Side-chain changes in a nanobody against a ketosteroid isomerase-like protein

A protein surface that mixes charged and hydrophobic groups poses a chemical problem: covering its nonpolar atoms is favorable, but stripping water from their polar neighbors has a cost. The site considered here, on a bacterial ketosteroid isomerase-like protein, was such a surface, with arginine, lysine and aspartate among alanine, valine and tryptophan.

The target sequence was: MPERSRVDAFVATVVSGDHVKAITDFYHENASMQEPGKEPRRGRDLLENHEQNTLDRLERMYTHPARAVLIDGDNVVIQWVFDATAKDGVTRRLEELALQRWQGDRIIEERFFYDTASAWTVVQP

The starting binder, a nanobody (VHH), was: QLQLVESGGGLVQAGGSMRLSCAASRNVENYIMGWHRQAPGKQRELVAKISYTRTDYADSVKGRFTISRDNTKNTVYLQMNSLKVEDTAVYYCAAEEVFGDDTYWGQGTQVTVSS

The predicted pose of the binder on its target:
């Protein structure tokens, strides 16, 4: 199970905007991420590339401070809020829960939970 | 799953007009909506797309085609004016995730422009 300080370091990395670095430093080589209703993406290299491609499509991303960080044994739940500005100049917000299973000091499995019908709601300028 | 259903295709004389509709199974404000077309023996090509306040068109249709949407009906339109025989194709509605990798496609509607 992860130390609290290790989880806090992961959260700080994501909040600082270093999303790809967070995958590199905190995910197991065979880790998976799964969006609601989709097949999991597997393998840290794939996760890094996917994240980089997502960021490349944006003008900017702002990660709010985590709204909650809950740790119970190997399980961690983080409540995230992201504001992302696409190339259309429009900022959209996602609020989600990330359920993570840690294996030692690295994440091995992550599932995201949000309402896909209302995900990425437009934030007025 | 997001489902898209096109309608409004058919036969039209060159120089004529036609409006295509794409009905979505739910709200699509969070998607980049678009129209693509595929002529016989050709690759599918982008015709028009709309994202929130921005529209983009293929050069071959600028000034003749207009994409629009009615969010109260979850519907996207393609108004096609000054139609040419070269516009003959199967027209597909597409919804691209803004922040994801998936694109959802309709079944297509045939547009045939006769000379």
């Amino acid at each position: 199970m992860p130390e609290r300080s290790r989880v806090d370091a992961f959260v700080a990395t994501v909040v600082s905007g270093d999303h790809v670095k967070a995958i590199t430093d905190f995910y197991h080589e065979n880790a998976s991420m799964q969006e609601p209703g989709k097949e999991p993406r597997r393998g840290r290299d794939l996760l890094e590339n996917h994240e980089q491609n997502t960021l490349d499509r944006l003008e900017r991303m702002y990660t709010h401070p985590a709204r909650a960080v809950l740790i119970d044994g190997d399980n961690v739940v983080i409540q995230w809020v992201f504001d992302a500005t696409a190339k259309d100049g429009v900022t959209r917000r996602l609020e989600e829960l990330a359920l993570q299973r840690w294996q030692g000091d690295r994440i091995i499995e992550e599932r995201f939970f949000y309402d896909t019908a209302s995900a990425w709601t437009v934030v007025q300028p | 799953q997001l489902q898209l259903v096109e309608s409004g295709g058919g036969l039209v004389q060159a120089g004529g007009s036609m409006r295509l509709s794409c009905a979505a199974s739910r709200n699509v404000e969070n998607y980049i909506m678009g129209w693509h077309r595929q002529a016989p023996g050709k690759q599918r090509e982008l015709v028009a797309k709309i994202s929130y306040t921005r529209t983009d068109y293929a050069d071959s249709v600028k000034g003749r085609f207009t994409i629009s949407r009615d969010n109260t009906k979850n519907t996207v339109y393609l108004q096609m004016n000054s139609l040419k025989v070269e516009d003959t194709a199967v027209y597909y509605c597409a919804a691209e995730e803004v922040f994801g990798d998936d694109t959802y496609w309709g079944q297509g509607t045939q547009v045939t422009v006769s000379s």

All structures and effects on binding were computed, and none was measured. Each trial mutated the incumbent, the best design up to that point, and was compared with it. Residues are numbered sequentially along each chain, not by an antibody scheme, and CDR1, CDR2 and CDR3 are the nanobody's binding loops.

Trial 1 combined Ser51Gly in CDR2 with Phe99Thr in CDR3 and gave a predicted loss. Neither the start nor the variant could be placed reliably on the target, so contacts could not explain it. Glycine loosens a backbone, and threonine offers much less nonpolar surface than phenylalanine; either change may have mattered.

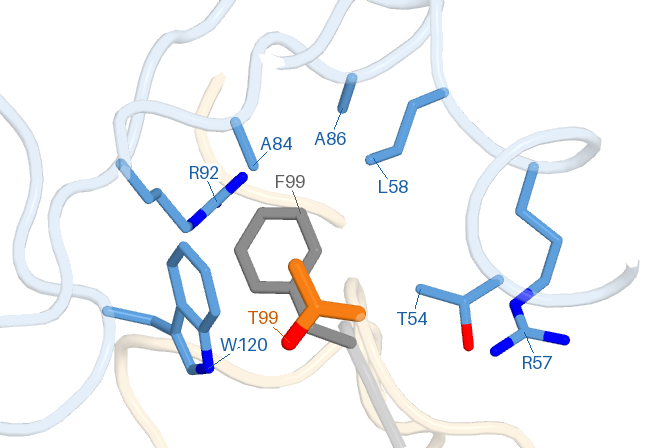
Phe99Thr is shown with the old side chain in gray, the new one in orange, and target residues including Arg57, Arg92 and Trp120 in blue. In every panel, a dashed line is a polar contact in that particular model; some don't hold up in repeat predictions, and the text doesn't count them.

In trial 2, Glu97Leu and Phe99Met were made in CDR3, and predicted affinity fell. The pair removed a charge and exchanged a rigid ring for a flexible chain, but the binder's position remained uncertain.

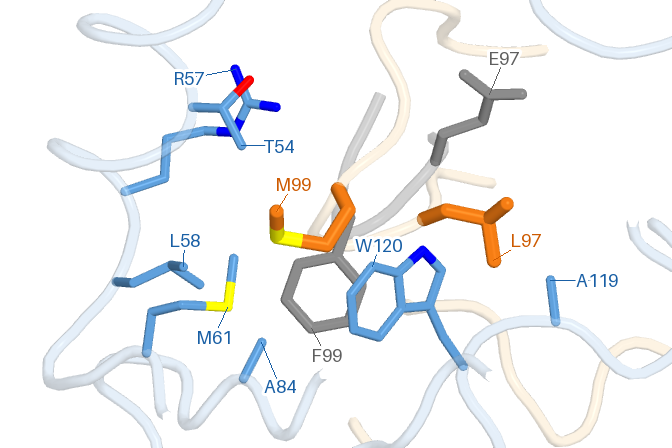
Glu97Leu and Phe99Met are shown with target residues including Arg57, Leu58, Ala119 and Trp120.

Trial 3, Phe99Asp alone, was predicted to diminish binding. Again there was no dependable pose. A carboxylate is costly to remove from water, so the result would fit a preference for nonpolar character at position 99.

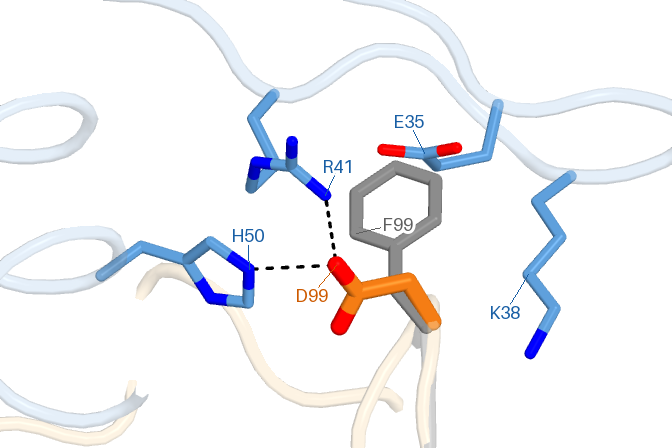
Phe99Asp is shown with target Glu35, Lys38, Arg41 and His50, the old binder laid onto the new pose.

Trial 4 paired Glu97Leu with Asp102Gly, for a predicted loss. Two acidic groups left CDR3, but with the docking unresolved, neither could be tied to a target partner. The starting design remained the incumbent.

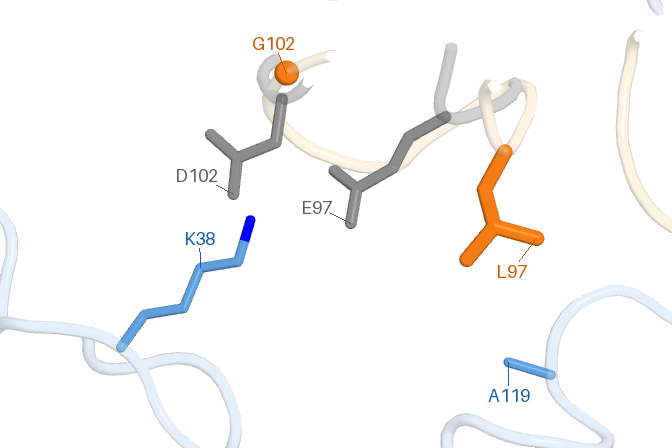
Glu97Leu and Asp102Gly are shown with target Lys38 and Ala119.

Trial 5 combined Ile32Val in CDR1 with Phe99Ile in CDR3, and predicted affinity rose sharply. The binder now had a well-defined pose, in which Ile99 lay against target Ala84, Arg92 and Trp120, while Val32 made no consistent contact. A branched, wholly nonpolar side chain plausibly suited the tryptophan ring and the hydrocarbon stem of the arginine. Val32 could have helped indirectly, however, and neither mutation was tested alone. Both were carried forward.

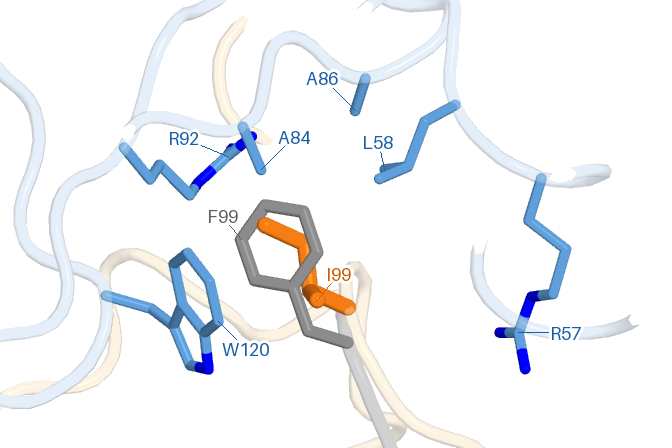
Phe99Ile is shown with target residues including Ala84, Arg92 and Trp120.

Asn30Asp in CDR1 and Tyr104Asp in CDR3 made up trial 6, which gave a large predicted loss. Binder Asn30 had rested against target Arg92 and Trp120, and binder Tyr104 had grazed target Lys38. The variant had no reliable pose. Acids placed near arginine and lysine might seem attractive, but opposite charges repay the loss of water only when their geometry is suitable.

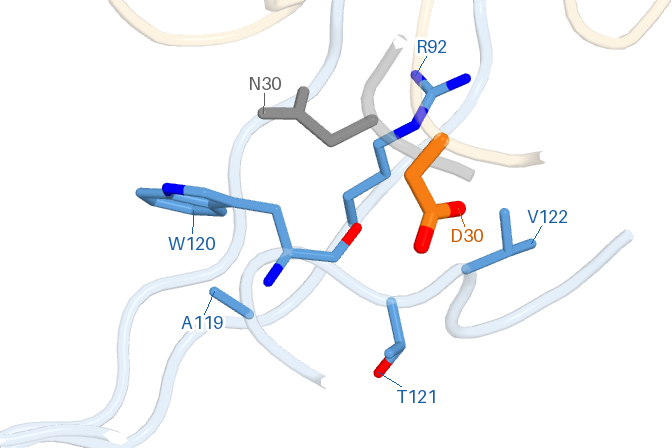
Asn30Asp is shown with target residues including Arg92, Ala119 and Trp120.

Trial 7, Tyr52Val in CDR2, was predicted to boost binding greatly. The tyrosine had contacted target Val90 and Val122, whereas the valine packed against Val90 alone. The shorter reach did not itself explain the gain, though a compact side chain may have let the surrounding loops seat better. Val52 became part of the incumbent.

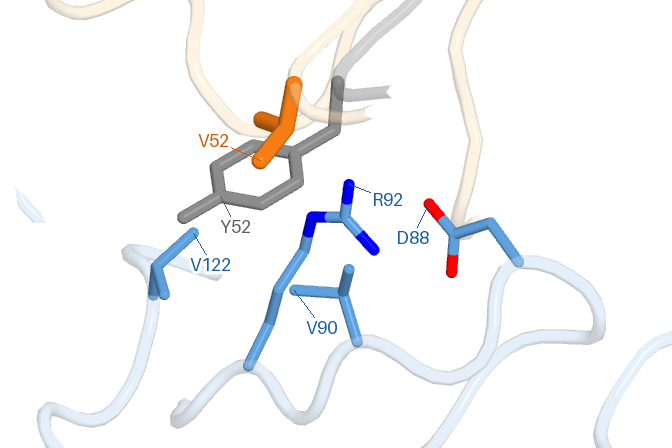
Tyr52Val is shown with target Asp88, Val90, Arg92 and Val122.

With Val52Gly and the CDR3 mutation Val98Tyr in trial 8, predicted affinity fell steeply. Binder Val52 and Val98 had leaned on target Val90 and Arg92, respectively, and without them the pose became uncertain. One mutation removed a side chain and the other added a ring, so a gap, crowding or both could have been responsible.

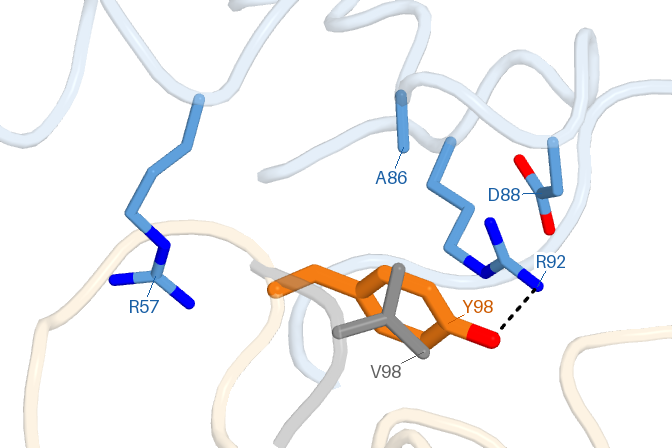
Val98Tyr is shown with target Arg57, Ala86, Asp88 and Arg92.

Trial 9 introduced Gly100Ala and Tyr104His in CDR3, with a large predicted loss. Ala100 brushed target Arg57 as the glycine had, while His104 gave up the light touch on target Lys38. The backbone of binder Ile99 gained a hydrogen bond to Arg57, but in CDR1, Glu29 lost its hydrogen bonds to target Arg92 and Val122 and its packing against Val122. The cost may therefore have been paid in a different loop from the one mutated.

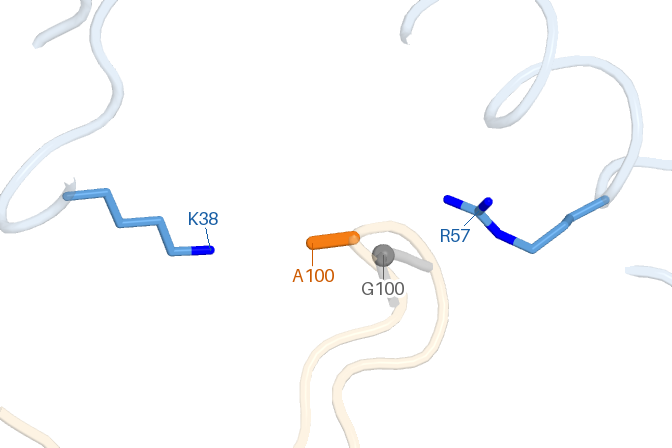
Gly100Ala is shown with target Lys38 and Arg57.

Trial 10 tested Val98Tyr by itself, and it was predicted to diminish binding severely. Where the valine had sat against target Arg92, the tyrosine left no trustworthy pose, suggesting too little room for a ring. Because this mutation sufficed for a large loss, trial 8 said little about glycine at position 52.

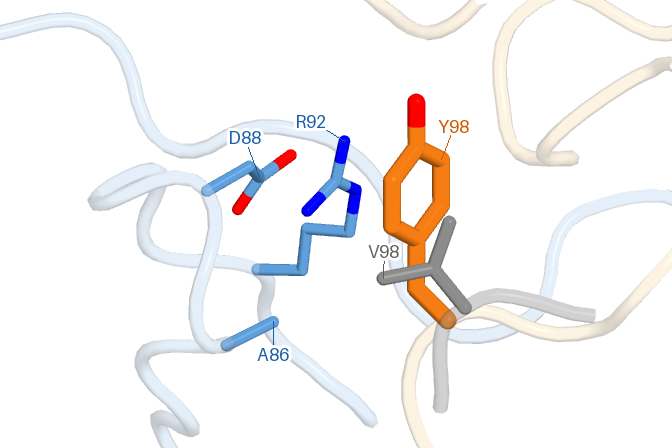
Val98Tyr is shown with target Ala86, Asp88 and Arg92.

In trial 11, Glu29Leu in CDR1 produced a large predicted loss. The glutamate had bonded through its backbone to target Arg92, and its side chain had both packed against target Val122 and hydrogen-bonded to that residue's backbone. Leucine, whose side chain cannot form hydrogen bonds, kept only the link to Arg92. Neighboring binder Asn30 also lost its packing against target Arg92 and Trp120. New hydrogen bonds to target His50, Arg57 and Ala119 apparently did not compensate.

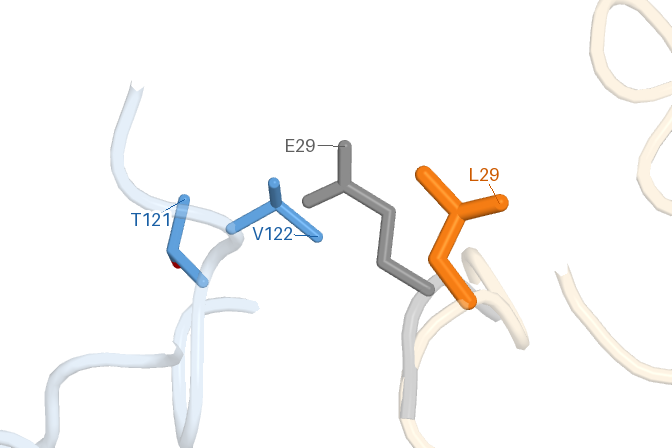
Glu29Leu is shown with target Thr121 and Val122.

Trial 12 joined Thr53Asn in CDR2 to Asp102Tyr in CDR3, and predicted affinity fell far below the incumbent's. Binder Thr53 had only skimmed target Asp88 and Val90, whereas binder Asp102 had formed a salt bridge with target Lys38. The variant could not be placed with confidence. Losing the charge pair was a plausible cause, although the two mutations were not separated.

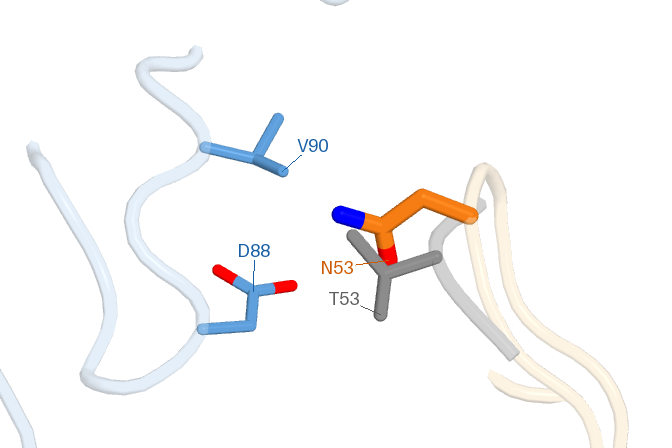
Thr53Asn is shown with target Asp88 and Val90.

Val52Ile, the sole mutation of trial 13, brought a large predicted loss. Larger by one methylene group, isoleucine no longer packed against target Val90 and made only glancing contact with target Arg92 and Val122. Binder Thr53 and Gly100 gained contacts with target Asp88 and Arg57, respectively, but binder Glu29 lost its hold on Arg92 and Val122. Together with the tyrosine result, this suggested a tight size limit at position 52.

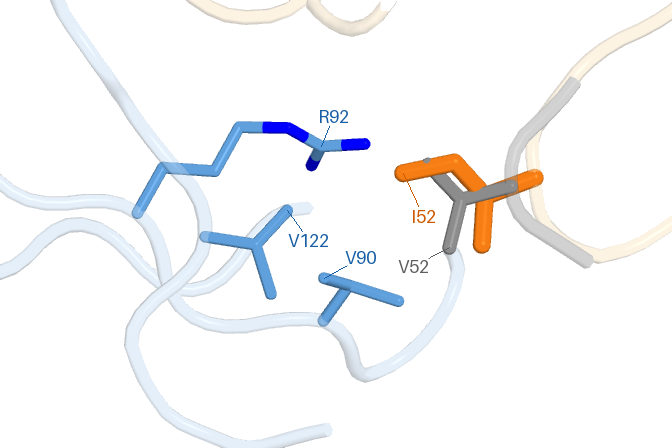
Val52Ile is shown with target Val90, Arg92 and Val122.

Trial 14, Glu29Val with Ser51Thr, was predicted to diminish binding greatly. Val29 retained just a faint contact with target Arg92 and neither of the glutamate's hydrogen bonds. Thr51 grazed target Asp88, where the serine had had no regular partner. Binder Asn30 traded its packing against Arg92 for new hydrogen bonds, and binder Arg26 stopped packing against target Thr116. As in trial 11, bonds gained elsewhere seemed a poor substitute for those of position 29.

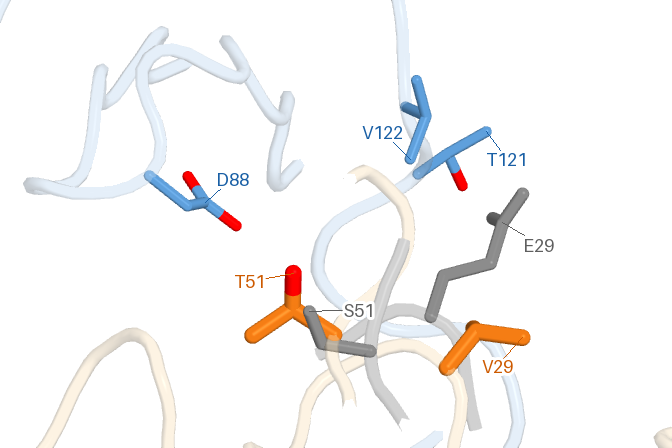
Glu29Val and Ser51Thr are shown with target Asp88, Thr121 and Val122.

Trial 15 combined Asn30Ile with Tyr104Phe and gave a large predicted loss. No clear pose survived to show what became of the asparagine's contacts with target Arg92 and Trp120 or the tyrosine's with target Lys38. The same two positions had changed in trial 6, so their effects remained entangled, though the closer contacts of Asn30 made it the likelier source.

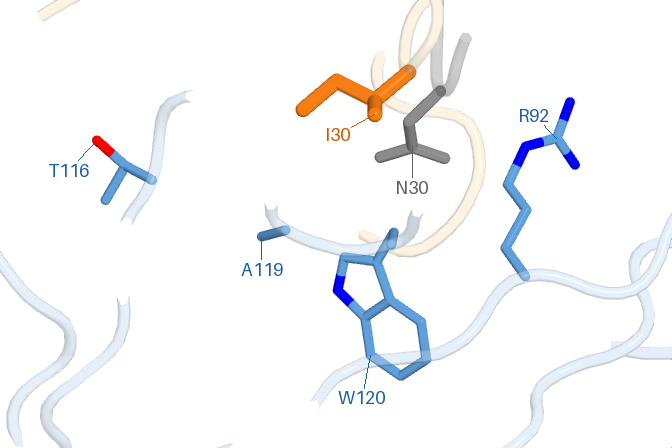
Asn30Ile is shown with target Arg92, Thr116, Ala119 and Trp120.

In trial 16, Glu29Asp in CDR1 and Thr103Ser in CDR3 gave a predicted gain. Asp29 preserved the glutamate's interactions with target Arg92 and Val122 and added packing against target Thr121. Position 103 had no lasting target contact before or after, and binder Gln1 lost a hydrogen bond to the backbone of target Gly37. The shorter acid may have fitted more closely against the strand, but a contribution from Ser103 could not be excluded. Both mutations entered the incumbent.

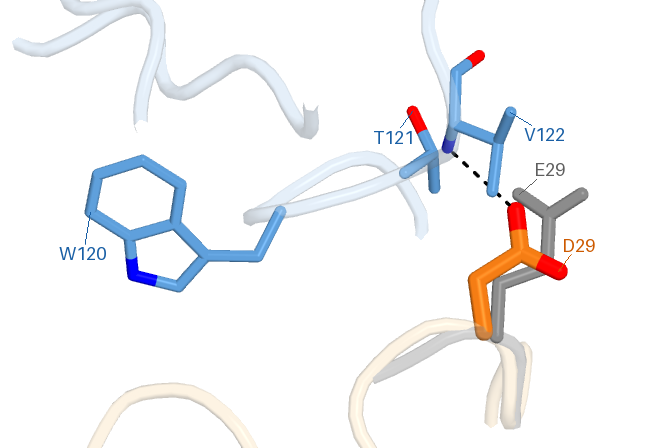
Glu29Asp is shown with target Trp120, Thr121 and Val122.

Trial 17 paired Asp29Thr with Asp101Ile in CDR3, and predicted affinity fell sharply. Binder Asp101 had scarcely reached target Arg57, whereas Ile101 packed against target His50, Asn53, Thr54 and Arg57. However, the pose shifted, Thr29 had no persistent contact, and binder Arg26 and Asn27 lost interactions with target Thr116 and Thr121, respectively. Despite new hydrogen bonds from binder Gln1 and Asn30, the added CDR3 packing apparently could not offset the disruption of CDR1.

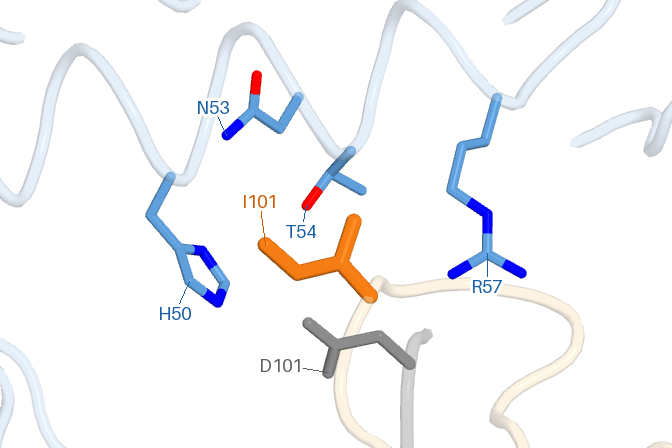
Asp101Ile is shown with target His50, Asn53, Thr54 and Arg57.

Trial 18, Thr53Tyr in CDR2, was predicted to diminish binding. The tyrosine packed against target Val90, where the threonine had only lightly touched Val90 and Asp88. The contacts did not explain the loss.

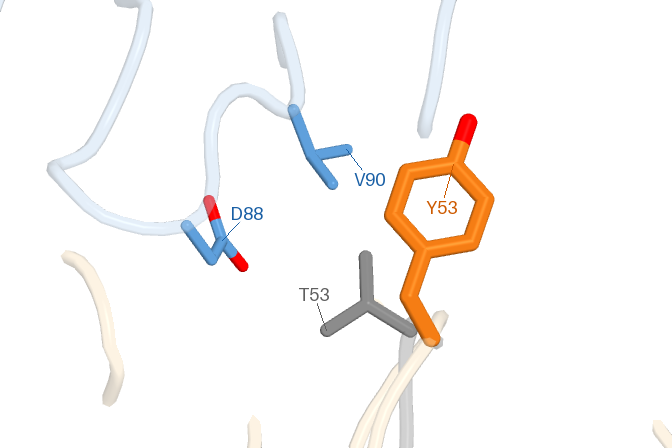
Thr53Tyr is shown with target Asp88 and Val90.

The best design of the series was that of trial 16, carrying Glu29Asp, Ile32Val, Tyr52Val, Phe99Ile and Thr103Ser. It showed a large predicted gain over the start, and its interface was modelled with confidence.

Its sequence was: QLQLVESGGGLVQAGGSMRLSCAASRNVDNYVMGWHRQAPGKQRELVAKISVTRTDYADSVKGRFTISRDNTKNTVYLQMNSLKVEDTAVYYCAAEEVIGDDSYWGQGTQVTVSS

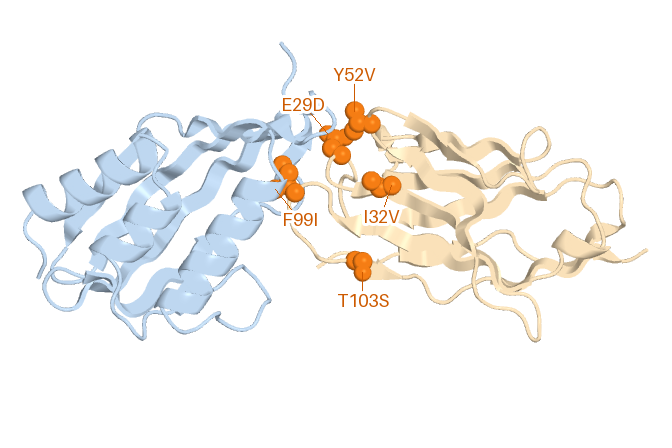
The whole final complex is shown with the target in pale blue, the binder in pale orange and the side chains that differ from the start as orange spheres.

Overall, the predictions favored a binder whose CDR1 followed the target from Thr116 to Val122. Binder Arg26 hydrogen-bonded to the backbone of target Thr116 and Ala119, binder Asn27 lay against target Thr121, and binder Asn30 met target Arg92 and Trp120. At position 29 they favored an acid able to bond to the backbone of target Val122, with aspartate in the best design. In the other loops they favored compact, branched hydrophobic residues: Val52 against target Val90, Val98 against target Arg92, and Ile99 against target Arg92 and Trp120. Binder Asp102 added the salt bridge to target Lys38.

The predictions argued against anything larger than valine at position 52, tyrosine at 53 or 98, aspartate at 99, and removal of the acid at 29. Replacing Asn30 or Asp102 also looked unfavorable, although that evidence came only from paired mutations. Variants that gained contacts elsewhere while giving up the hydrogen bond from position 29 to target Val122 consistently had much lower predicted affinity.